User: A tryptophan sits on one strand of this target, a bacterial PilZ domain-containing protein. How does the starting nanobody meet it?

Advisor: With its CDR3 loop, while CDR1, CDR2 and the framework reach nearby residues. All structures and binding outcomes here are computed, and none has been measured.

User: These are the sequences, each numbered sequentially rather than by an antibody scheme.

Target: MPTKVSESKQAHGQSTERRRGRRMNSRVPVRLEWDDAGGKRSSAEAHTRIINPYGCMVVLPHSLVLEQRVALTNLSTHSSNAAIIVWKGQSRPDGWEYGVELVAPEMDFWGLEL

Starting nanobody: QVQLVESGGGLVQAGGSLRLSCAASGFTVSSHMMHWYRQAPGKEREWVAAIARGKGETHYADSVKGRFTISRDNAKNTVYLQMNSLKPEDTAVYYCNVREFSIEDFLIPYWGQGTQVTVSS

A model of the two together, with the target as the first chain:
């Protein structure tokens, strides 16, 4: 069934598990940009740890909050998209791990077929 | 069980208006980013609008900006798409969508069955 997207005719509906999504352990270079609490534009570069068509996980040395709006740029493809922080992990020596959800996911944002 | 049920589609003249509804169950709409997509015959599904969790900031595709408004009613656990100034090119099946995050499964999408909107000239 060669559909990425909505394959699933029974794509997402037939499985006994809630189709885990095609998550990938990928190190994609990205930039996140946001307005901090003082209204100043901040940015950070990182490599993703996991991606799928709807978002990614990254580690950042900045303390962001759930619902923080960010601009996410794939530095390999130069594509940009609005995104939102939807999960924040525990503190670690290099910052925090974040789940990042794309607002308007494009099928080829990551430059891979997913 | 996550379920999304769209309604409100129909036949409307160009320039007219429709309001679509997406009744959600199995989760709380205000704690998720909720989306509308559409798929015209013979075309790929395209993103239309989103409303963020929490305060509910809204986002729109350029093709609908200024004409469509996404909103939600948390008490009814329902998301709406108000469509004004409809054009024949808005004809499509409209789908509601949500993504669930978990560490184990990451972002998993759920879709409704869709509701048909037909705009005649």
């Amino acid at each position: 069934m060669p559909t990425k997207v909505s394959e699933s005719k029974q794509a997402h509906g037939q499985s006994t598990e809630r189709r885990r999504g095609r998550r990938m352990n990928s190190r994609v270079p990205v930039r996140l940009e946001w307005d901090d609490a003082g209204g100043k534009r901040s940015s950070a570069e990182a490599h993703t740890r996991i991606i799928n068509p709807y978002g990614c996980m990254v580690v950042l040395p900045h303390s962001l909050v759930l619902e923080q709006r960010v601009a996410l740029t794939n530095l390999s493809t130069h594509s940009s998209n609005a995104a939102i922080i939807v999960w924040k992990g525990q503190s670690r020596p290099d910052g925090w791990e974040y789940g990042v959800e794309l607002v308007a996911p494009e099928m080829d944002f990551w430059g891979l077929e997913l | 069980q996550v379920q999304l049920v769209e309604s409100g589609g129909g036949l409307v003249q160009a320039g007219g208006s429709l309001r679509l509804s997406c009744a959600a169950s199995g989760f709380t709409v205000s704690s998720h980013m909720m989306h509308w997509y559409r798929q015209a015959p013979g075309k790929e599904r395209e993103w239309v609008a989103a409303i963020a969790r929490g305060k509910g900031e809204t986002h729109y595709a350029d093709s609908v900006k200024g004409r469509f408004t996404i909103s939600r009613d948390n008490a009814k656990n329902t998301v709406y798409l108000q469509m004004n100034s409809l054009k024949p090119e808005d004809t499509a099946v409209y789908y509601c969508n949500v993504r669930e995050f978990s560490i184990e499964d990451f972002l998993i999408p759920y879709w409704g069955q869709g509701t048909q909107v037909t705009v005649s000239s």

Each step mutates the nanobody and is compared with the running best. Is Leu107Arg/Pro109Val, in CDR3, predicted to be the better binder?

Advisor: No, it is predicted to be far worse. Both original residues rest on target Tyr54, and Leu107 also makes a backbone hydrogen bond to target Asn52. The variant has no reliable pose, so neither mutation can be singled out.

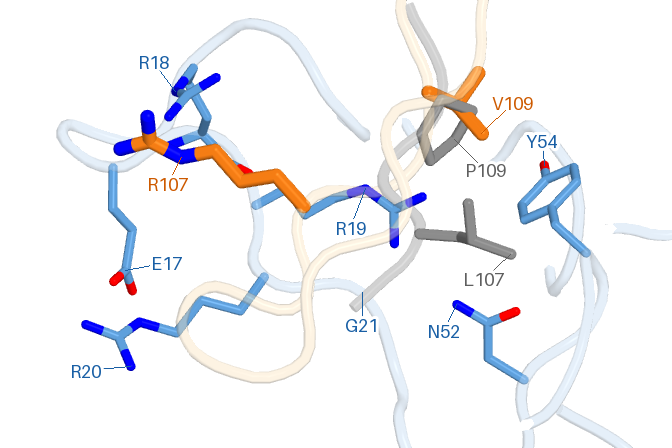
Leu107Arg/Pro109Val overlaid on the earlier pose near target Asn52 and Tyr54, with old side chains gray, new ones orange and target residues blue. Dashes in these pictures mark polar contacts in a single prediction; the discussion ignores those that don't recur across predictions.

User: Is Ile103Tyr/Ile108Ser expected to gain affinity?

Advisor: No, predicted affinity is about unchanged. Tyr103 keeps the contact with target Trp87 and trades a backbone hydrogen bond to target Arg23 for contact with target Met57 and a hydrogen bond to target Glu97. Ser108 lets go of target Arg20. Gains and losses may cancel.

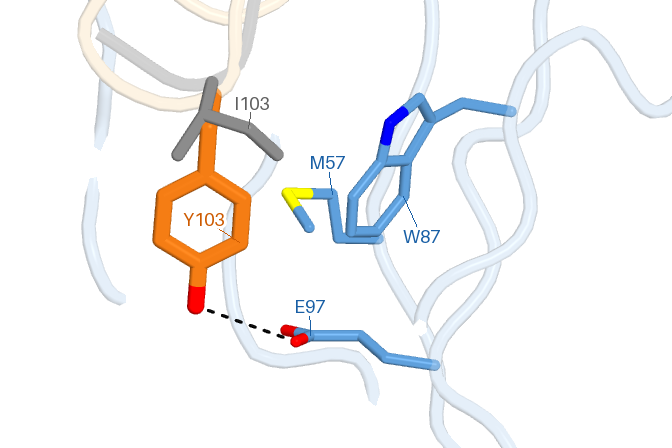
Ile103Tyr with target Met57, Trp87 and Glu97.

User: What is the predicted effect of Ile103Pro/Phe106Gly?

Advisor: Improvement, making this the running best. Pro103 stays on target Trp87 without the bond to target Arg23. Phe106 lay across target Ile50, Asn52 and Gly55 through Met57, whereas glycine only grazes Ile50. The pose shifts, and nanobody His35 gains a hydrogen bond to target Glu101. Together, the mutations may let the loop settle more comfortably.

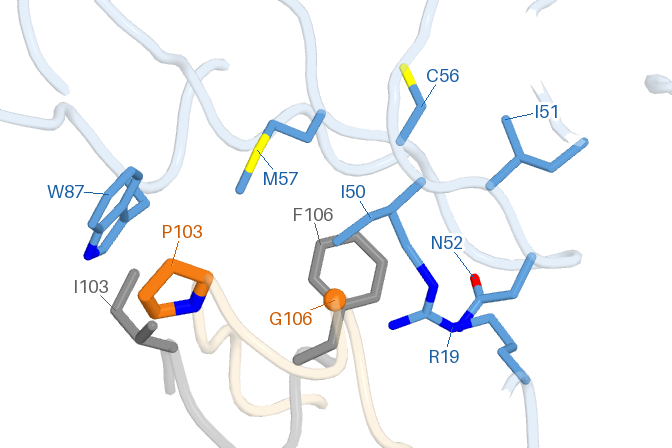
Ile103Pro/Phe106Gly with target Ile50, Asn52, Met57 and Trp87.

User: So if I introduce Leu107Phe, does predicted binding go down?

Advisor: No, it holds steady. In a shifted pose, the ring keeps leucine's contacts and adds target Val86, Gly99 and Val100. The extra hydrophobic surface brings no evident benefit.

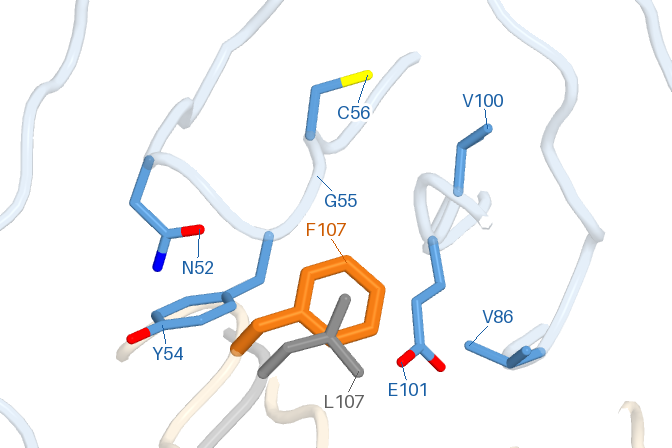
Leu107Phe with target Asn52, Tyr54, Val86 and Val100.

User: Should I expect Gly106His to leave binding intact, or change it?

Advisor: Change it, for the worse, the predictions say. Histidine refills much of the space glycine left and hydrogen-bonds to the backbone of target Cys56. But the pose moves and nanobody Leu107 loses target Gly55. Glycine's small size or backbone freedom may matter more than these added contacts.

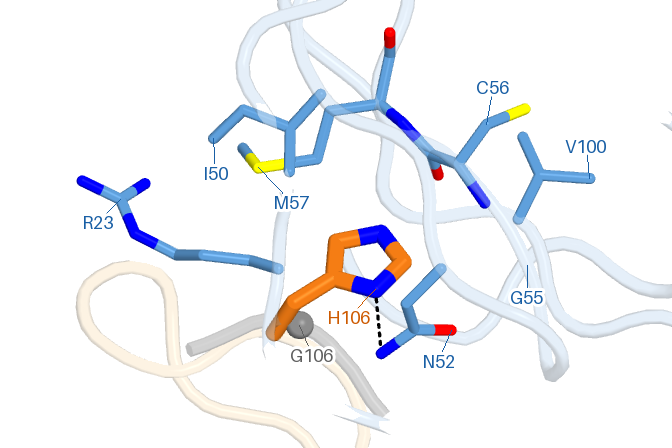
Gly106His with target Ile50, Asn52, Gly55 and Cys56.

User: Pro109Asn would impair recognition of the target. True?

Advisor: True, predicted recognition is greatly impaired. Asparagine still touches target Tyr54, but the nanobody shifts: its framework Trp47 loses target Val103, and its CDR2 Arg53 loses a salt bridge to target Glu67. Proline's rigid ring may set the loop's geometry.

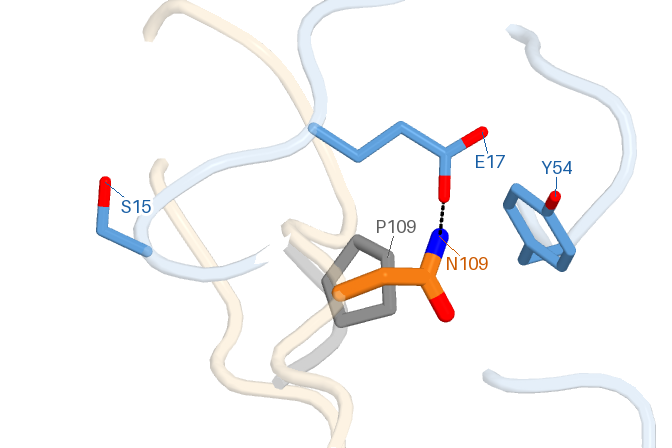
Pro109Asn with target Ser15, Glu17 and Tyr54.

User: Is Pro109Ala predicted to be the better binder?

Advisor: No, it is predicted to be worse. Alanine also reaches target Tyr54, and again the pose moves. A small nonpolar side chain apparently cannot replace the ring.

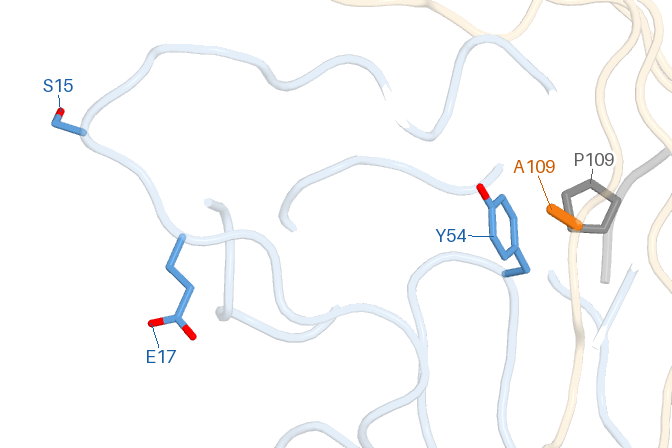
Pro109Ala with target Ser15, Glu17 and Tyr54.

User: Does Tyr110Phe raise the computed affinity?

Advisor: No, it stays about the same. Neither ring makes a lasting target contact from this end of CDR3, so the hydroxyl seems dispensable. The pose shifts and nanobody Trp47 loses target Val103, at no clear cost.

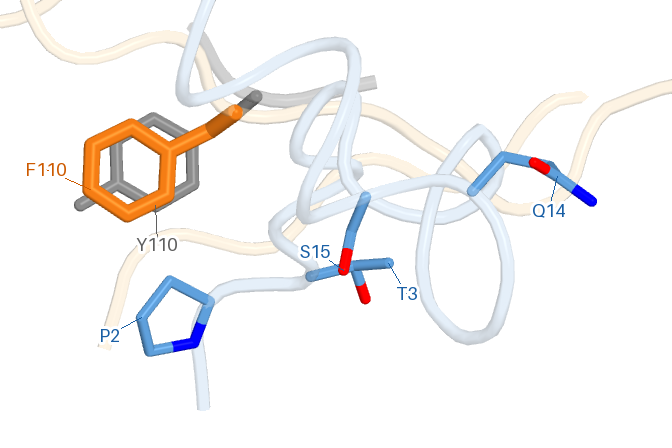
Tyr110Phe with target Pro2, Thr3, Gln14 and Ser15.

User: How would you sum up the prediction for Pro109Lys?

Advisor: A steep decline. A flexible, charged chain replaces the ring against target Tyr54, and no dependable pose emerges. That again suggests this position needs proline's shape.

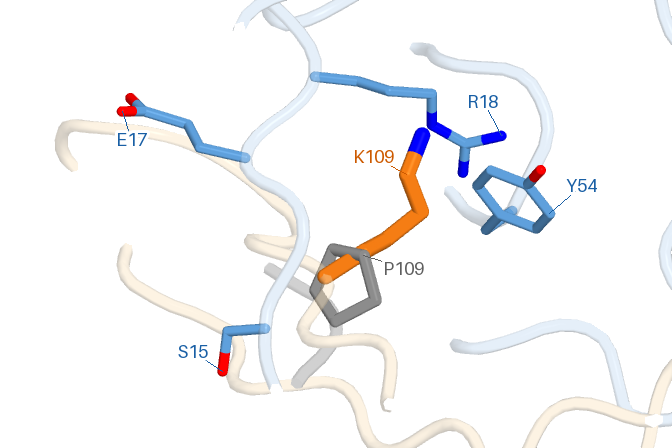
Pro109Lys with target Glu17, Arg18 and Tyr54.

User: If I introduce Met33His/Gly106Trp, does modelled binding go down?

Advisor: Yes, it drops sharply. In CDR1, His33 keeps target Ile84 and Glu101 but loses target Val103. Trp106 spreads over the target around Ile50 and Met57, and the pose shifts. Bulk at 106 may be unwelcome, though either mutation could be responsible.

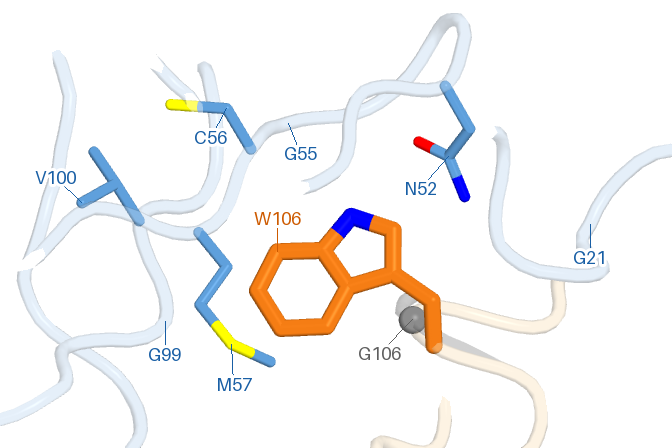
Gly106Trp with target Asn52, Gly55, Cys56 and Met57.

User: Should I expect Arg99Pro/Pro103Ile to leave binding intact?

Advisor: No, it is predicted to become much worse. Ile103 still meets target Trp87, but Pro99, in CDR3, keeps only target Tyr54. Arginine's salt bridge to target Glu101 and hydrogen bond to the backbone of target Leu102 disappear, as does nanobody His35's bond to that glutamate. Losing this polar network plausibly hurts, even though nanobody Arg53 now pairs with the glutamate.

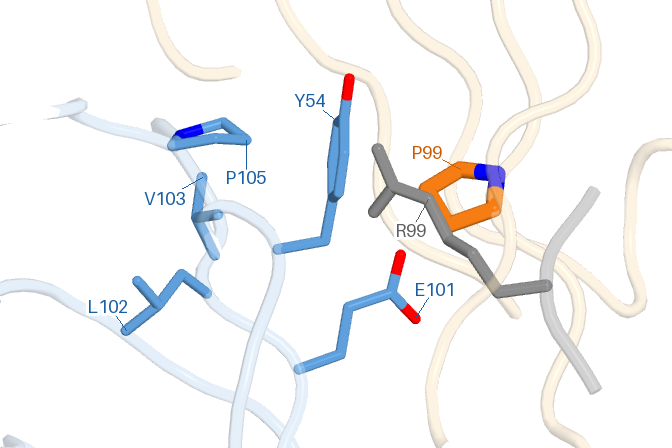
Arg99Pro with target Tyr54, Glu101 and Leu102.

User: Leu107Pro would impair recognition. True?

Advisor: Not true; predicted recognition improves, and this becomes the running best. Proline keeps the backbone bond to target Asn52 and the contacts with target Tyr54 and Gly55. Nanobody Asp105 gains its own backbone bond to that asparagine, and nanobody Phe101 reaches target Val86. A stiffer loop may present these groups better.

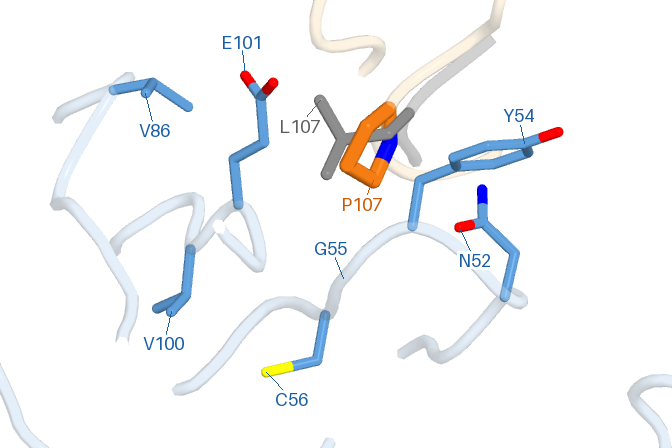
Leu107Pro with target Asn52, Tyr54 and Gly55.

User: Is Phe101Leu/Ile108Thr predicted to bind better?

Advisor: No, it is predicted to be worse. Leu101 touches the same target residues, Met57, Val86, Trp87 and Gly99, and position 108 has no stable contact either way. Nanobody Asp105 even gains a salt bridge to target Arg23. The contacts don't explain the decline, though a flat ring may fit this patch better.

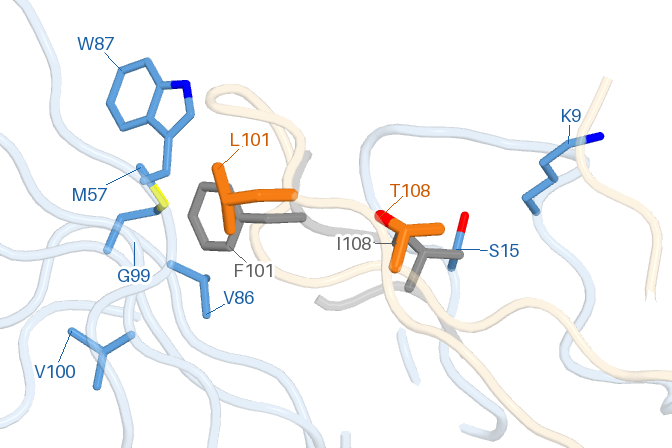
Phe101Leu/Ile108Thr with target Met57, Val86, Trp87 and Gly99.

User: Is Ala52Pro/Arg99Lys expected to gain affinity?

Advisor: Yes, predicted affinity improves, so both mutations enter the running best. Position 52, in CDR2, goes from brushing target Ile84 to brushing target Glu67. Lys99 stays against target Tyr54 and Glu101 without arginine's salt bridge or hydrogen bond, so those are apparently not essential. Nanobody Trp47 gains contact with target Val103 and Pro105, which may help, but neither mutation can be credited alone.

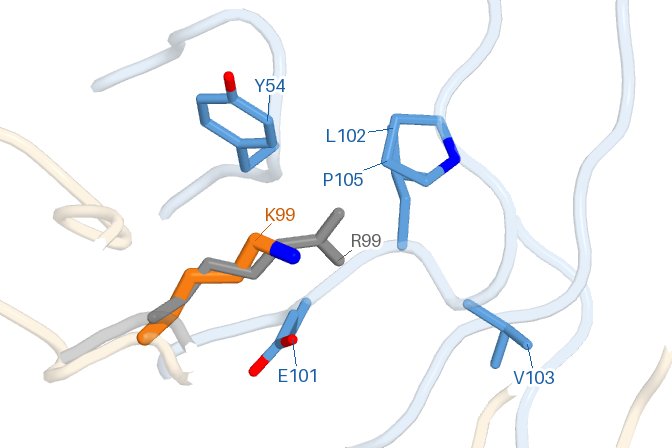
Arg99Lys with target Tyr54, Glu101, Val103 and Pro105.

User: What is the predicted effect of Asp105Trp?

Advisor: None. Tryptophan adds contact with target Lys4 and keeps the bond to target Asn52. That bond comes from the nanobody's backbone, which may be why such different side chains both serve.

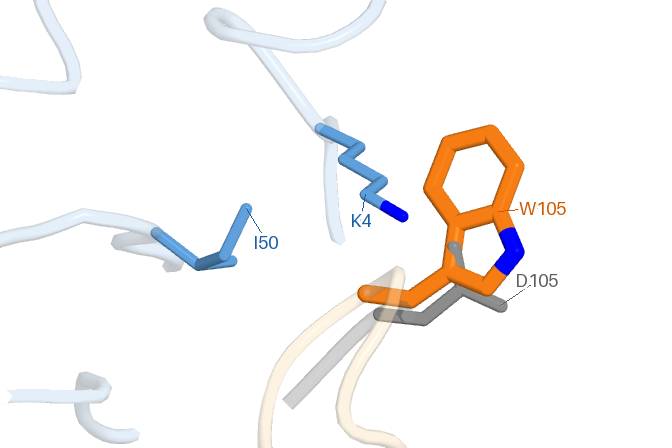
Asp105Trp with target Lys4 and Ile50.

User: So if I introduce Phe101Tyr/Pro103Phe, does predicted binding go down?

Advisor: Yes, a long way. Tyr101 adds a hydrogen bond to target Glu101, while Phe103 leaves target Trp87 for target Arg49 and Glu97. As the pose shifts, nanobody Asp105 loses target Asn52 and nanobody Pro107 loses target Tyr54. The new contacts seem to come at the expense of the loop's seating.

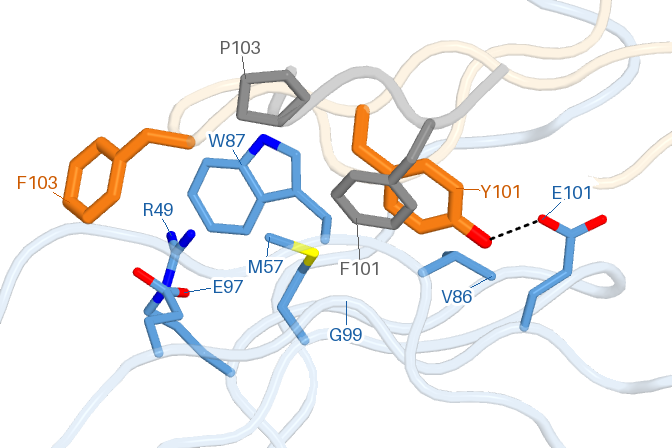
Phe101Tyr/Pro103Phe with target Arg49, Trp87, Glu97 and Glu101.

User: Should I expect Glu57Gly/Phe101Ser to leave binding intact, or change it?

Advisor: Change it, much for the worse, as modelled. Gly57, in CDR2, cannot form the salt bridge to target Arg69, and Ser101 loses hold of the hydrophobic patch around target Trp87. The pose shifts, and either loss could be the larger one.

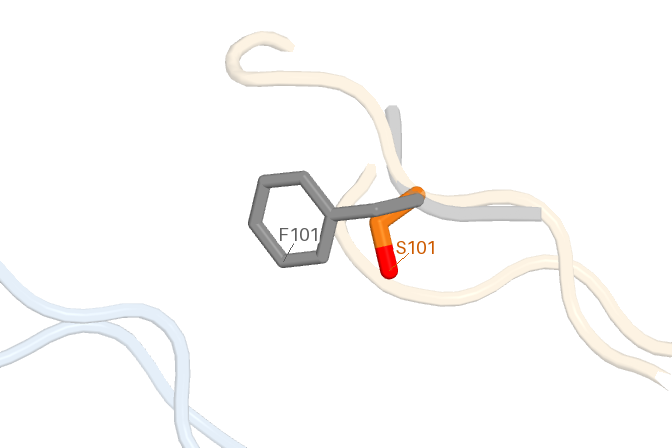
Phe101Ser, with the earlier nanobody overlaid on the new pose and no target residue near enough to draw.

User: Glu104Gln/Gly106Asn would impair recognition. True?

Advisor: True, predicted recognition suffers badly, and no credible pose is found. Both original residues only skim the target near Ile50, so lost contacts explain little. The loop's shape may depend on glycine, though the charge removed at 104 could also matter.

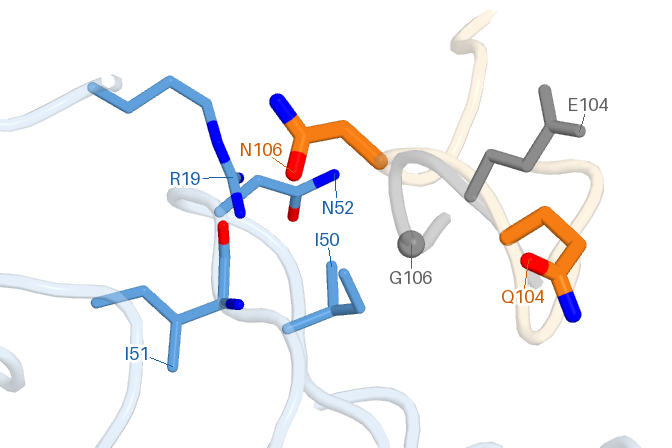
Glu104Gln/Gly106Asn overlaid on the earlier pose near target Ile50, Ile51 and Asn52.

User: Is Phe101Gly/Gly106Ser predicted to be the better binder?

Advisor: No, it is predicted to be far worse. Gly101 leaves the target's Trp87 patch, while Ser106 hydrogen-bonds to the target backbone from Gly21 to Arg23. In the shifted pose, nanobody His35 and Lys99 lose target Glu101, and nanobody Asp105 loses target Asn52. The new bonds apparently cannot make up for this.

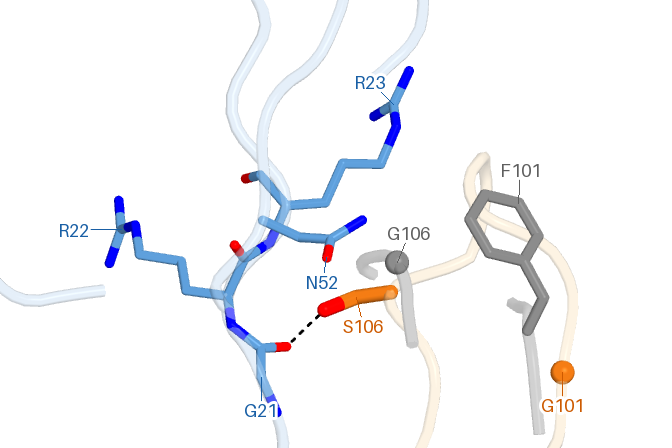
Phe101Gly/Gly106Ser, with the earlier nanobody overlaid on the new pose, near target Gly21, Arg22, Arg23 and Asn52.

User: Which design is best overall?

Advisor: The one carrying Ala52Pro/Arg99Lys/Ile103Pro/Phe106Gly/Leu107Pro. It is predicted to bind far better than the start, with a confidently modelled interface.

Final nanobody: QVQLVESGGGLVQAGGSLRLSCAASGFTVSSHMMHWYRQAPGKEREWVAAIPRGKGETHYADSVKGRFTISRDNAKNTVYLQMNSLKPEDTAVYYCNVKEFSPEDGPIPYWGQGTQVTVSS

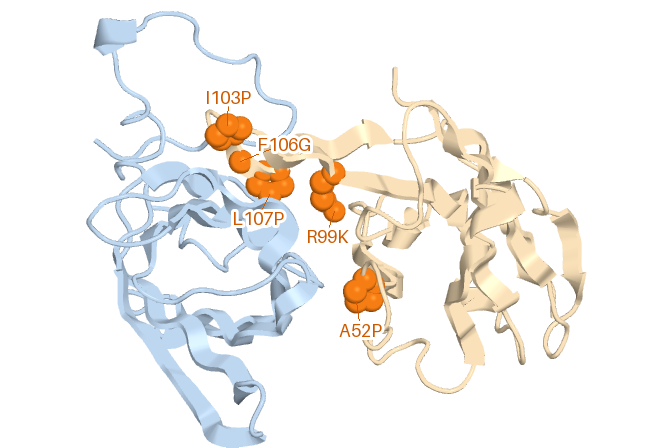
The final complex, with the target pale blue, the nanobody pale orange and side chains that differ from the start as orange spheres.

User: What does this target want from a binder?

Advisor: The predictions favor a CDR3 with nonpolar contacts and a well-defined shape. Phe101 covers the target's Met57, Val86 and Trp87, with Pro103 beside that tryptophan. Pro107 and Pro109 rest on target Tyr54, and the backbone at 105 and 107 bonds to target Asn52. Nanobody Lys99 and His35 meet target Glu101.

Around this loop, the favored design sets nanobody Met33, Trp47 and His59 against target Val103, and pairs nanobody Arg53 and Glu57 with the oppositely charged target Glu67 and Arg69, though these were not tested individually. Positions 105 and 110 tolerate the swaps tried.

The predictions argue against replacing Pro109 or giving Gly106 a side chain. They also discourage replacing Phe101, although it was only ever changed alongside another residue. Above all, they disfavor adding contacts at the cost of how the loop sits.